The target is a bacterial Sel1 repeat family protein, with this sequence: MTKKLLCFVFLTVSIFANAQNRYDTPANATFTNTYVPMTHEEMMLRAAAEVYREKRAREDFDKYSRTAYEYLQKKQIGYFTSYANAALSTGYYNSQLYYNLGISYYLSGQKRKGKKFLKKALKKGFLEANRALFAIKKKEILSYSWFIY

The starting binder is a nanobody, numbered sequentially along its chain rather than by an antibody scheme: QVQLVESGGGLVQAGGSLRLSCAVSGRIFSRDIMGWFRQAPGKEREFVATILASDGDTLYADSVKGRFTISRDTAKNMVFLQMNSLKIEDTALYYCAVLKIRRGPGGQPPPSDSYWGQGTQVTVSS

Modelled complex:
Amino acid sequence: MTKKLLCFVFLTVSIFANAQNRYDTPANATFTNTYVPMTHEEMMLRAAAEVYREKRAREDFDKYSRTAYEYLQKKQIGYFTSYANAALSTGYYNSQLYYNLGISYYLSGQKRKGKKFLKKALKKGFLEANRALFAIKKKEILSYSWFIY
Amino acid sequence: QVQLVESGGGLVQAGGSLRLSCAVSGRIFSRDIMGWFRQAPGKEREFVATILASDGDTLYADSVKGRFTISRDTAKNMVFLQMNSLKIEDTALYYCAVLKIRRGPGGQPPPSDSYWGQGTQVTVSS
């Protein structure tokens, strides 16, 4: 399949997606019989587009996460934080990333935000976040050694 | 090794109360964290409440604050969860857990060991 054909397919999927929205909306759209039920081909194109979108989002998450941890290994916590947030913006997550992001915000002085991310990690089953939250309550000093990677 | 056995689950009407118990066999150290987690059908396991072995300080999930109370009996090596004002959304399999957390060489925390019970079912009906 050529790049031009692929671009044309994506464009037609967009157009049919907008028509689908009209098909699902008020009855005044039915008076001209312009609504067309989604064809088998349209359903297949939408399914393919969704699969591609999910694959890209997962690939971006993995790339941004890897880059974030590379910076963390260099002790460049600010860059870690930026790339960890970029990873989360894809819609994917893991609880360890939430935990380390919580530690990073806490160390940067954004303590309220740091605690919120630690609670997110705990809610998602990252049990080590319990230790960090108790340490914060006991006013223990956190450091770079609290990252888990 | 640590072994955990939950009890006290059951069927209760919304607004009602239940008390869960967890018998802990094995040694608990001052740095250890004990607690309750729950899992509803089709959902991920979530944090409910934890208690620090050293001084009894507690943490609660926002969804249960003011309604649930975690406690322990050090002499009997037991952990409890008093659940009041129960809601339908509290329906879940409740797990007792112990988190053994130690520092590793080089400043990195080691992987924590966690021990889990088999769970006790709590069902809240309207």

Every structure here, and every verdict on whether a mutation helps, harms or preserves binding, is computed rather than measured.

With Leu52Tyr in CDR2, the binder is predicted to hold the target far more loosely than the parent sequence, meaning the best design so far. The original leucine packs against the target's Phe134, whereas the tyrosine variant cannot be placed on the target with confidence. Two aromatic rings can pair well, but this spot may lack room for a second one. The parent keeps Leu52.

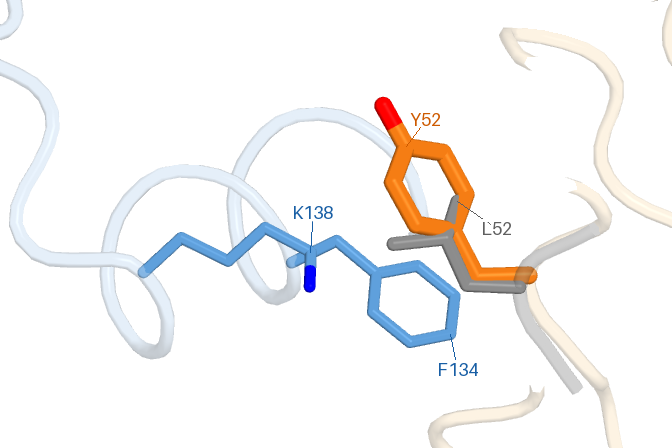
Leu52Tyr beside the target's Phe134 and Lys138, with the old side chain gray, the new one orange and target residues blue. Here and below, any dashes link polar atoms that lie close in one sampled model; the discussion ignores those that don't recur across predictions.

Think of Asp57Glu, also in CDR2, as a large predicted downgrade to binding. The aspartate lies against the target's Phe134 and Lys138 and forms salt bridges with Lys137 and Lys138. Glutamate keeps the negative charge and adds just one methylene, yet no reliable model of the complex emerges. The position of the carboxylate probably matters as well as its charge, and Asp57 stays.

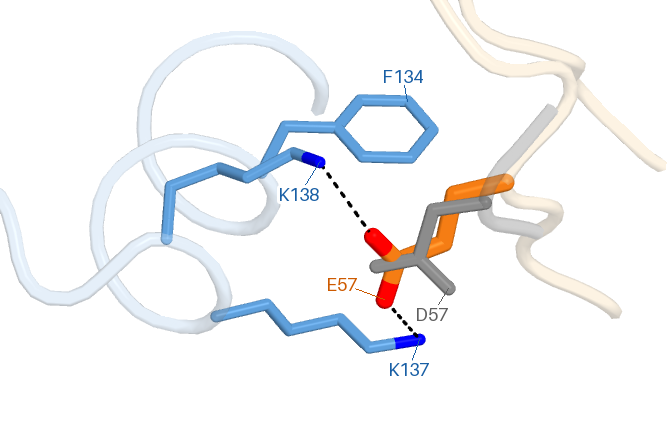
Asp57Glu with the target's Phe134, Lys137 and Lys138.

Carrying Leu52Phe, the binder forms an interaction that is modelled as far weaker than the parent's. Leucine's fit against the target's Phe134 again gives way to an uncertain binding arrangement. Phenylalanine is tyrosine without the hydroxyl, so the shared result points to the large, flat ring as the likely problem. The mutation is dropped.

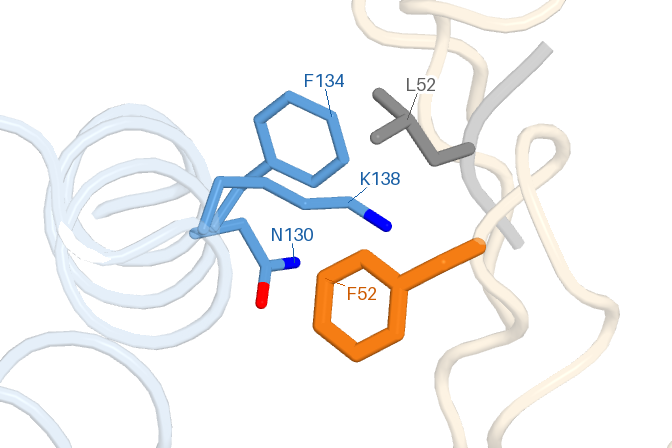
Leu52Phe with the target's Asn130, Phe134 and Lys138.

According to the structural model, Gln108Leu in CDR3 sharply decreases binding. The glutamine only grazes the target's Ser145, Phe147 and Tyr149, and the leucine variant has no dependable position on the target. Such faint contacts do not explain so large a loss, though a hydrophobic side chain might change how the loop folds. Gln108 is retained.

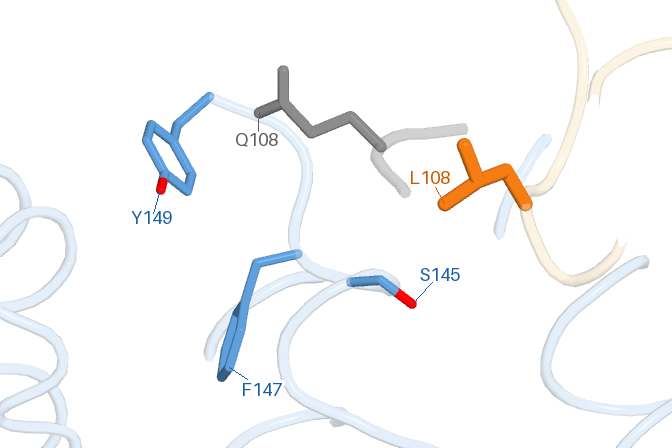
Gln108Leu, with the variant laid onto the parent's pose, near the target's Ser145, Phe147 and Tyr149.

After Leu59Ala in CDR2, the binder is expected to bind much more loosely. Leucine rests on the target's Phe134 and Lys137; with alanine, the model cannot settle how the two proteins meet. A lone methyl group presumably leaves uncovered a surface that the longer hydrophobic side chain buries. The parent is unchanged.

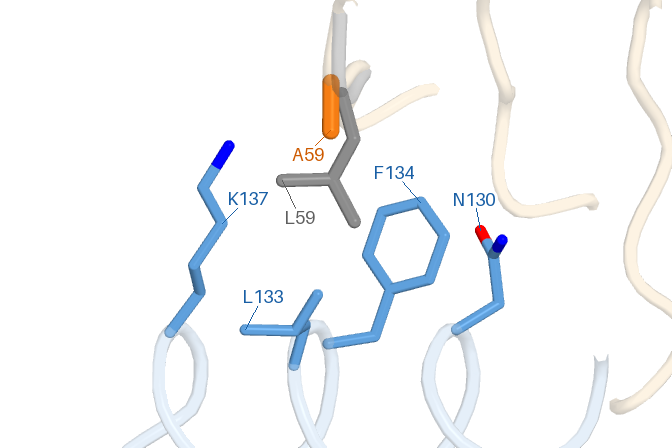
Leu59Ala, with the variant overlaid on the parent's pose, near the target's Asn130, Leu133, Phe134 and Lys137.

Scoring Ile33Ala in CDR1 suggests poorer binding. The isoleucine packs against three residues of a target helix, Asn130, Arg131 and Phe134, and the alanine variant's placement is uncertain. Removing most of a side chain that spans neighboring helical turns plausibly opens a gap in the interface, so Ile33 remains.

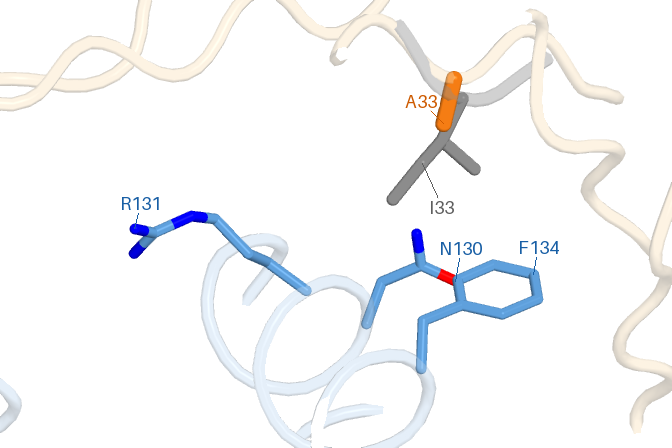
Ile33Ala facing the target's Asn130, Arg131 and Phe134.

As for Arg31Lys in CDR1, the binder is predicted to bind about as well as the parent. The arginine sits near the target's Arg131, a pairing of like charges, while lysine makes no consistent contact with the target. Elsewhere, the binder's Asp57 gains packing against the target's Lys137. Easing a repulsion sounds helpful, but this one may cost little, and the mutation is not carried forward.

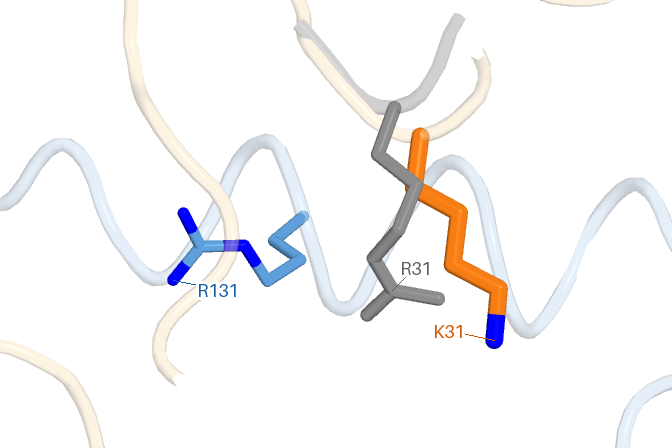
Arg31Lys near the target's Arg131.

Leu59Met comes out of the calculation as an upgrade to binding. Where leucine packs against the target's Phe134 and Lys137, methionine contacts Leu133 and Phe134. Its long, unbranched side chain may follow this hydrophobic surface better, which also fits the poor result with alanine.

The surrounding contacts shift too. The binder's Phe37, Phe47 and Asp57 gain packing against the target's Gly125, Lys123 and Lys137, respectively. Meanwhile, the binder's Thr58 loses its backbone hydrogen bond to the target's Lys137, and its Trp116 leaves the target's Leu127. The Met59 variant becomes the parent sequence.

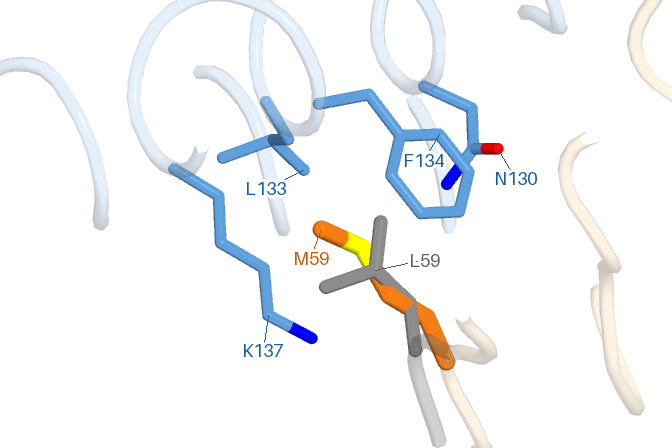
Leu59Met with the target's Asn130, Leu133, Phe134 and Lys137.

With Pro109Glu in CDR3, the computed interaction is weaker than that of the new parent. Proline packs against the target's Ser145 and Trp146, but glutamate keeps only Ser145, and the binder's neighboring Pro110 loses a backbone hydrogen bond to the target's Arg131. Proline's ring restricts the backbone, so replacing it may loosen the loop as well as give up the tryptophan contact. Pro109 stays.

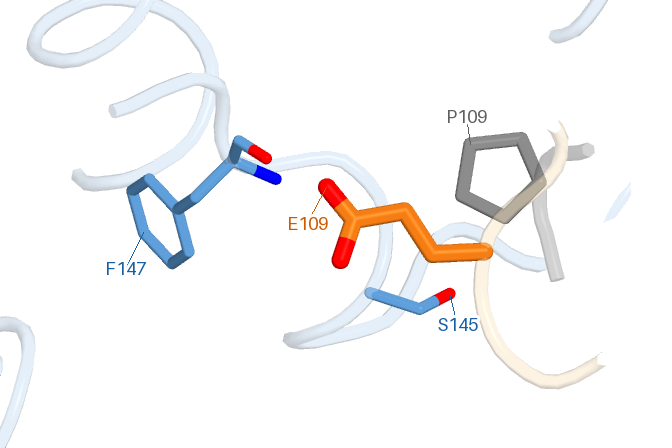
Pro109Glu, with the parent laid onto the variant's pose, near the target's Ser145 and Phe147.

In the structural model, Leu99Val in CDR3 decreases binding. In this parent, leucine reaches the target's Leu127, Glu128 and Arg131, while valine reaches only Leu127. The binder also loses Phe47's packing on the target's Lys123 and Pro110's hydrogen bond to the target's Arg131. Valine is hydrophobic but seems too short for this site, and it is set aside.

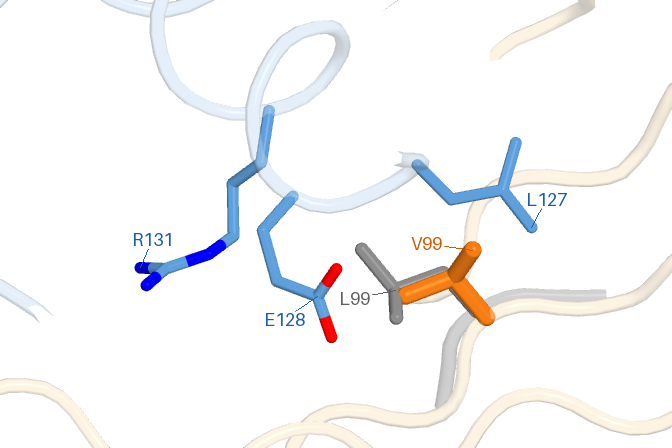
Leu99Val with the target's Leu127, Glu128 and Arg131.

After Pro110Leu in CDR3, the binder likely binds tighter, by prediction. Both residues hydrogen-bond to the target's Arg131 through their backbone, so the direct contact does not explain the gain. Elsewhere, the binder's Arg103 gains a salt bridge with the target's Glu140 and packing against Trp146, and its Thr58 recovers the hydrogen bond to the target's Lys137. The binder's Leu99 loses contact with the target's Glu128 and Arg131. A freer backbone at position 110 may let the loop settle more favorably. Leu110 joins Met59 in the parent sequence.

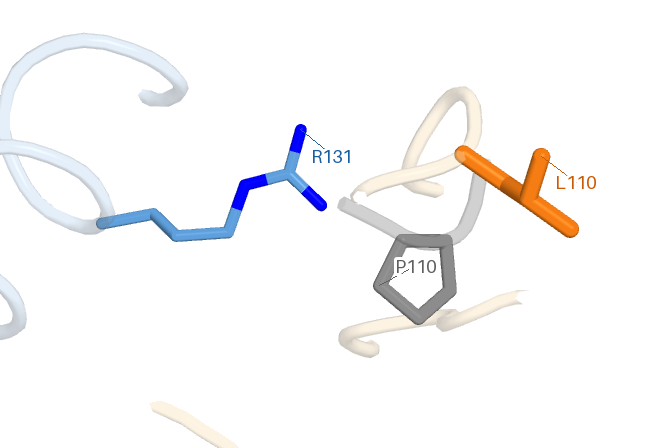
Pro110Leu beside the target's Arg131.

The calculation for Pro109Met suggests poorer binding. In place of proline's packing on the target's Ser145 and Trp146, methionine makes a backbone-to-backbone hydrogen bond with Ser145 and packs on Trp146 and Ile148. The binder's Gln108 also packs on the target's Ser145 and hydrogen-bonds to the backbone of that residue and of Phe147.

However, the binder's framework loses contacts: Phe37 leaves the target's Gly125, and Phe47 gives up both packing and a backbone hydrogen bond with the target's Lys123. Local gains can come at a price elsewhere. As with glutamate, the inference is that proline's rigidity helps seat the binder, and Pro109 is kept.

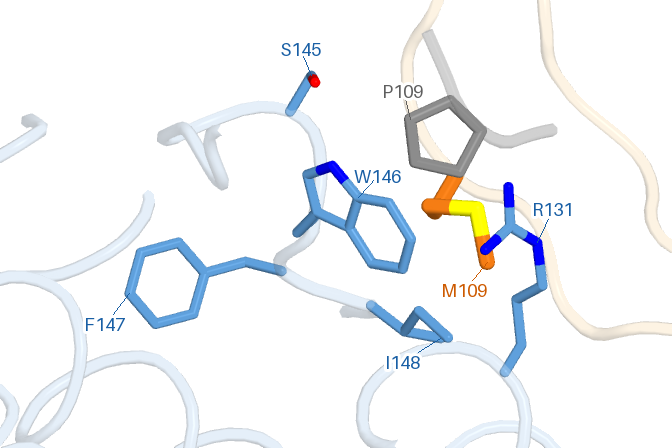
Pro109Met with the target's Arg131, Ser145, Trp146, Phe147 and Ile148.

With Ser114Glu in CDR3, the binder is predicted to grip the target more tightly. Serine only brushes the target's Leu127, whereas glutamate packs against it, presumably through its methylene groups. The new charge forms no salt bridge, so the extra reach is the more evident explanation. The binder's Arg103 loses its packing on the target's Trp146 and comes near the like charge of the target's Arg131, evidently without canceling the gain. Glu114 enters the parent sequence.

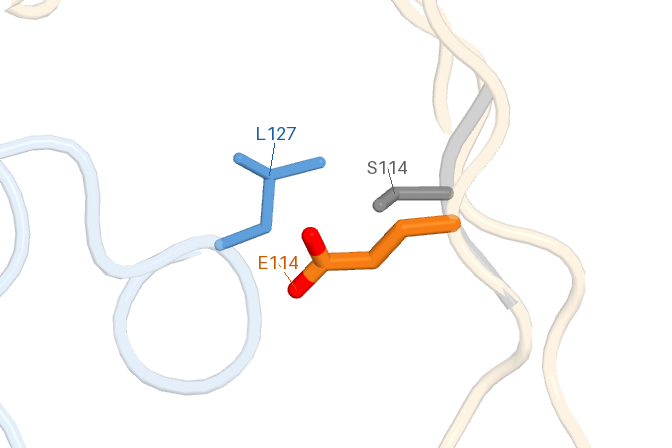
Ser114Glu against the target's Leu127.

Think of Ile101Val in CDR3 as roughly neutral for predicted binding. Both side chains pack against the target's Arg131, suggesting that isoleucine's extra carbon adds little here. With no clear advantage to the change, the parent keeps Ile101.

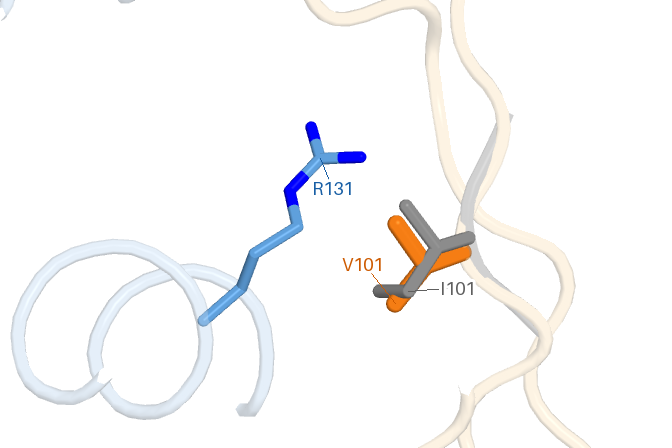
Ile101Val beside the target's Arg131.

Carrying Arg103Ser in CDR3, the binder makes a weaker modelled interaction than the parent does. The arginine lies near the target's positively charged Arg131 but also forms a salt bridge with the target's Glu140. Serine removes both the repulsion and the bridge, leaving only a glancing contact with Arg131. The bridge appears to be worth more than the repulsion costs, and Arg103 remains.

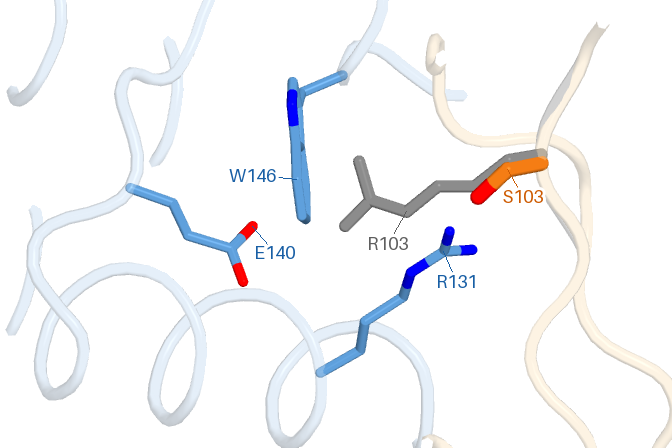
Arg103Ser with the target's Arg131, Glu140 and Trp146.

According to the model, Ile33Ala, now made in the current parent, greatly decreases binding. Isoleucine still packs against the target's Asn130, Arg131 and Phe134, while alanine scarcely reaches even Asn130. This supports the earlier inference of a gap, which the improvements elsewhere do not offset. Alanine is again rejected.

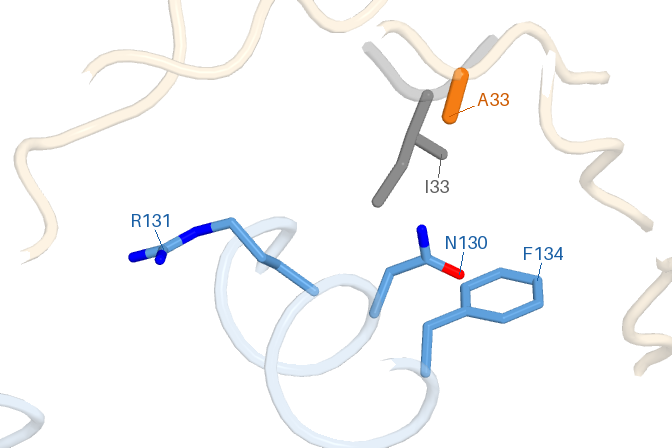
Ile33Ala in the updated parent, with the target's Asn130, Arg131 and Phe134.

After Asp57Gly, the binder is expected to bind more loosely. In this parent, aspartate packs on the target's Phe134 and Lys137 and forms salt bridges with Lys137 and Lys138. Glycine retains just a faint contact with Phe134. Together with the glutamate result, this suggests that the site prefers a negative charge on a short side chain. Asp57 stays.

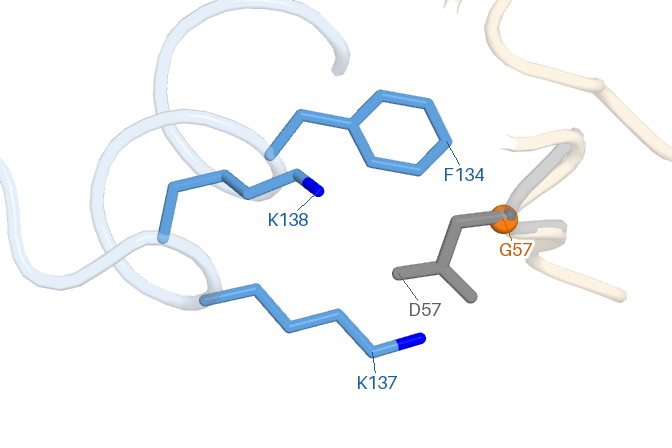
Asp57Gly with the target's Phe134, Lys137 and Lys138.

Scoring Ile33Val suggests much poorer binding. Valine keeps isoleucine's packing against the target's Phe134 but loses Asn130 and Arg131. The same one-carbon trim is tolerated at binder position 101, where the contact survives, but position 33 seems to need isoleucine's full reach. The parent is left as it is.

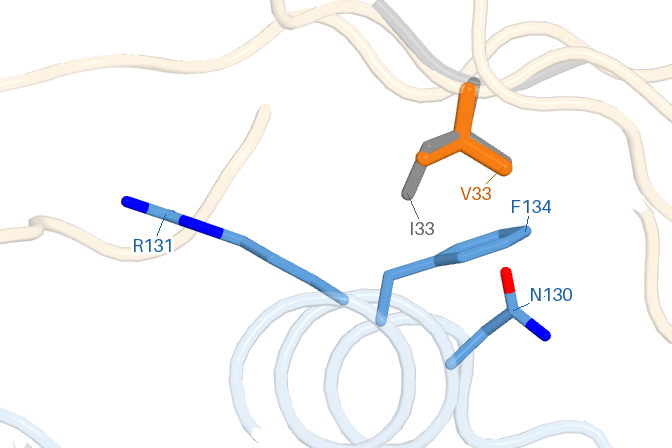
Ile33Val facing the target's Asn130, Arg131 and Phe134.

The best design overall carries Leu59Met, Pro110Leu and Ser114Glu. It is predicted to bind far better than the starting nanobody, and its interface is modelled with confidence.

Its sequence is: QVQLVESGGGLVQAGGSLRLSCAVSGRIFSRDIMGWFRQAPGKEREFVATILASDGDTMYADSVKGRFTISRDTAKNMVFLQMNSLKIEDTALYYCAVLKIRRGPGGQPLPSDEYWGQGTQVTVSS

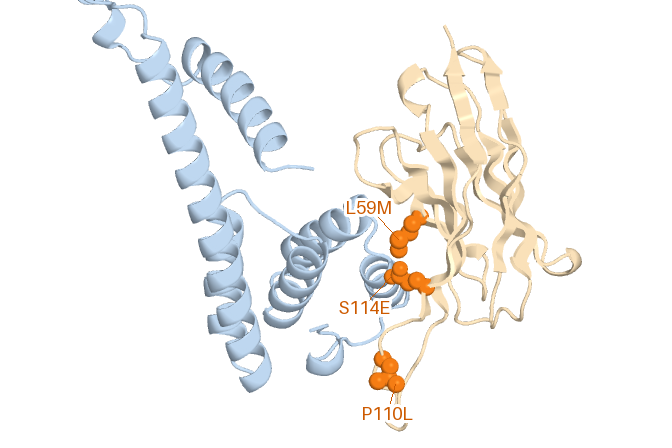
The whole final complex, with the target pale blue, the binder pale orange and side chains that differ from the start shown as orange spheres.

For this target, the predictions favor closely fitted, nonaromatic hydrophobic side chains around its helical Asn130, Arg131, Leu133 and Phe134: isoleucine at binder position 33, leucine at 52 and methionine at 59. Position 101 accepts either isoleucine or valine. The target's Leu127 is best covered by leucine at binder position 99 and the longer glutamate at 114, alongside framework residues Phe37 and Trp116. The binder's Phe47, Glu44 and Thr50 add further contacts, though none of these framework residues, nor Thr50, is tested by mutation.

The favored charges complement the target's own. The binder's Asp57, alongside the untested Asp55, meets the target's Lys137 and Lys138 patch, and the binder's Arg103 pairs with the target's Glu140. In CDR3, the models prefer glutamine at 108, proline at 109 against the target's Ser145 and Trp146, and leucine at 110, whose backbone bonds to the target's Arg131.

They disfavor aromatic rings at binder position 52, shortened side chains at 33, 59 and 99, a lengthened or missing acid at 57, and loss of the salt bridge at 103. They also weigh against leucine at 108 and against replacing Pro109, even when the replacement brings new local contacts.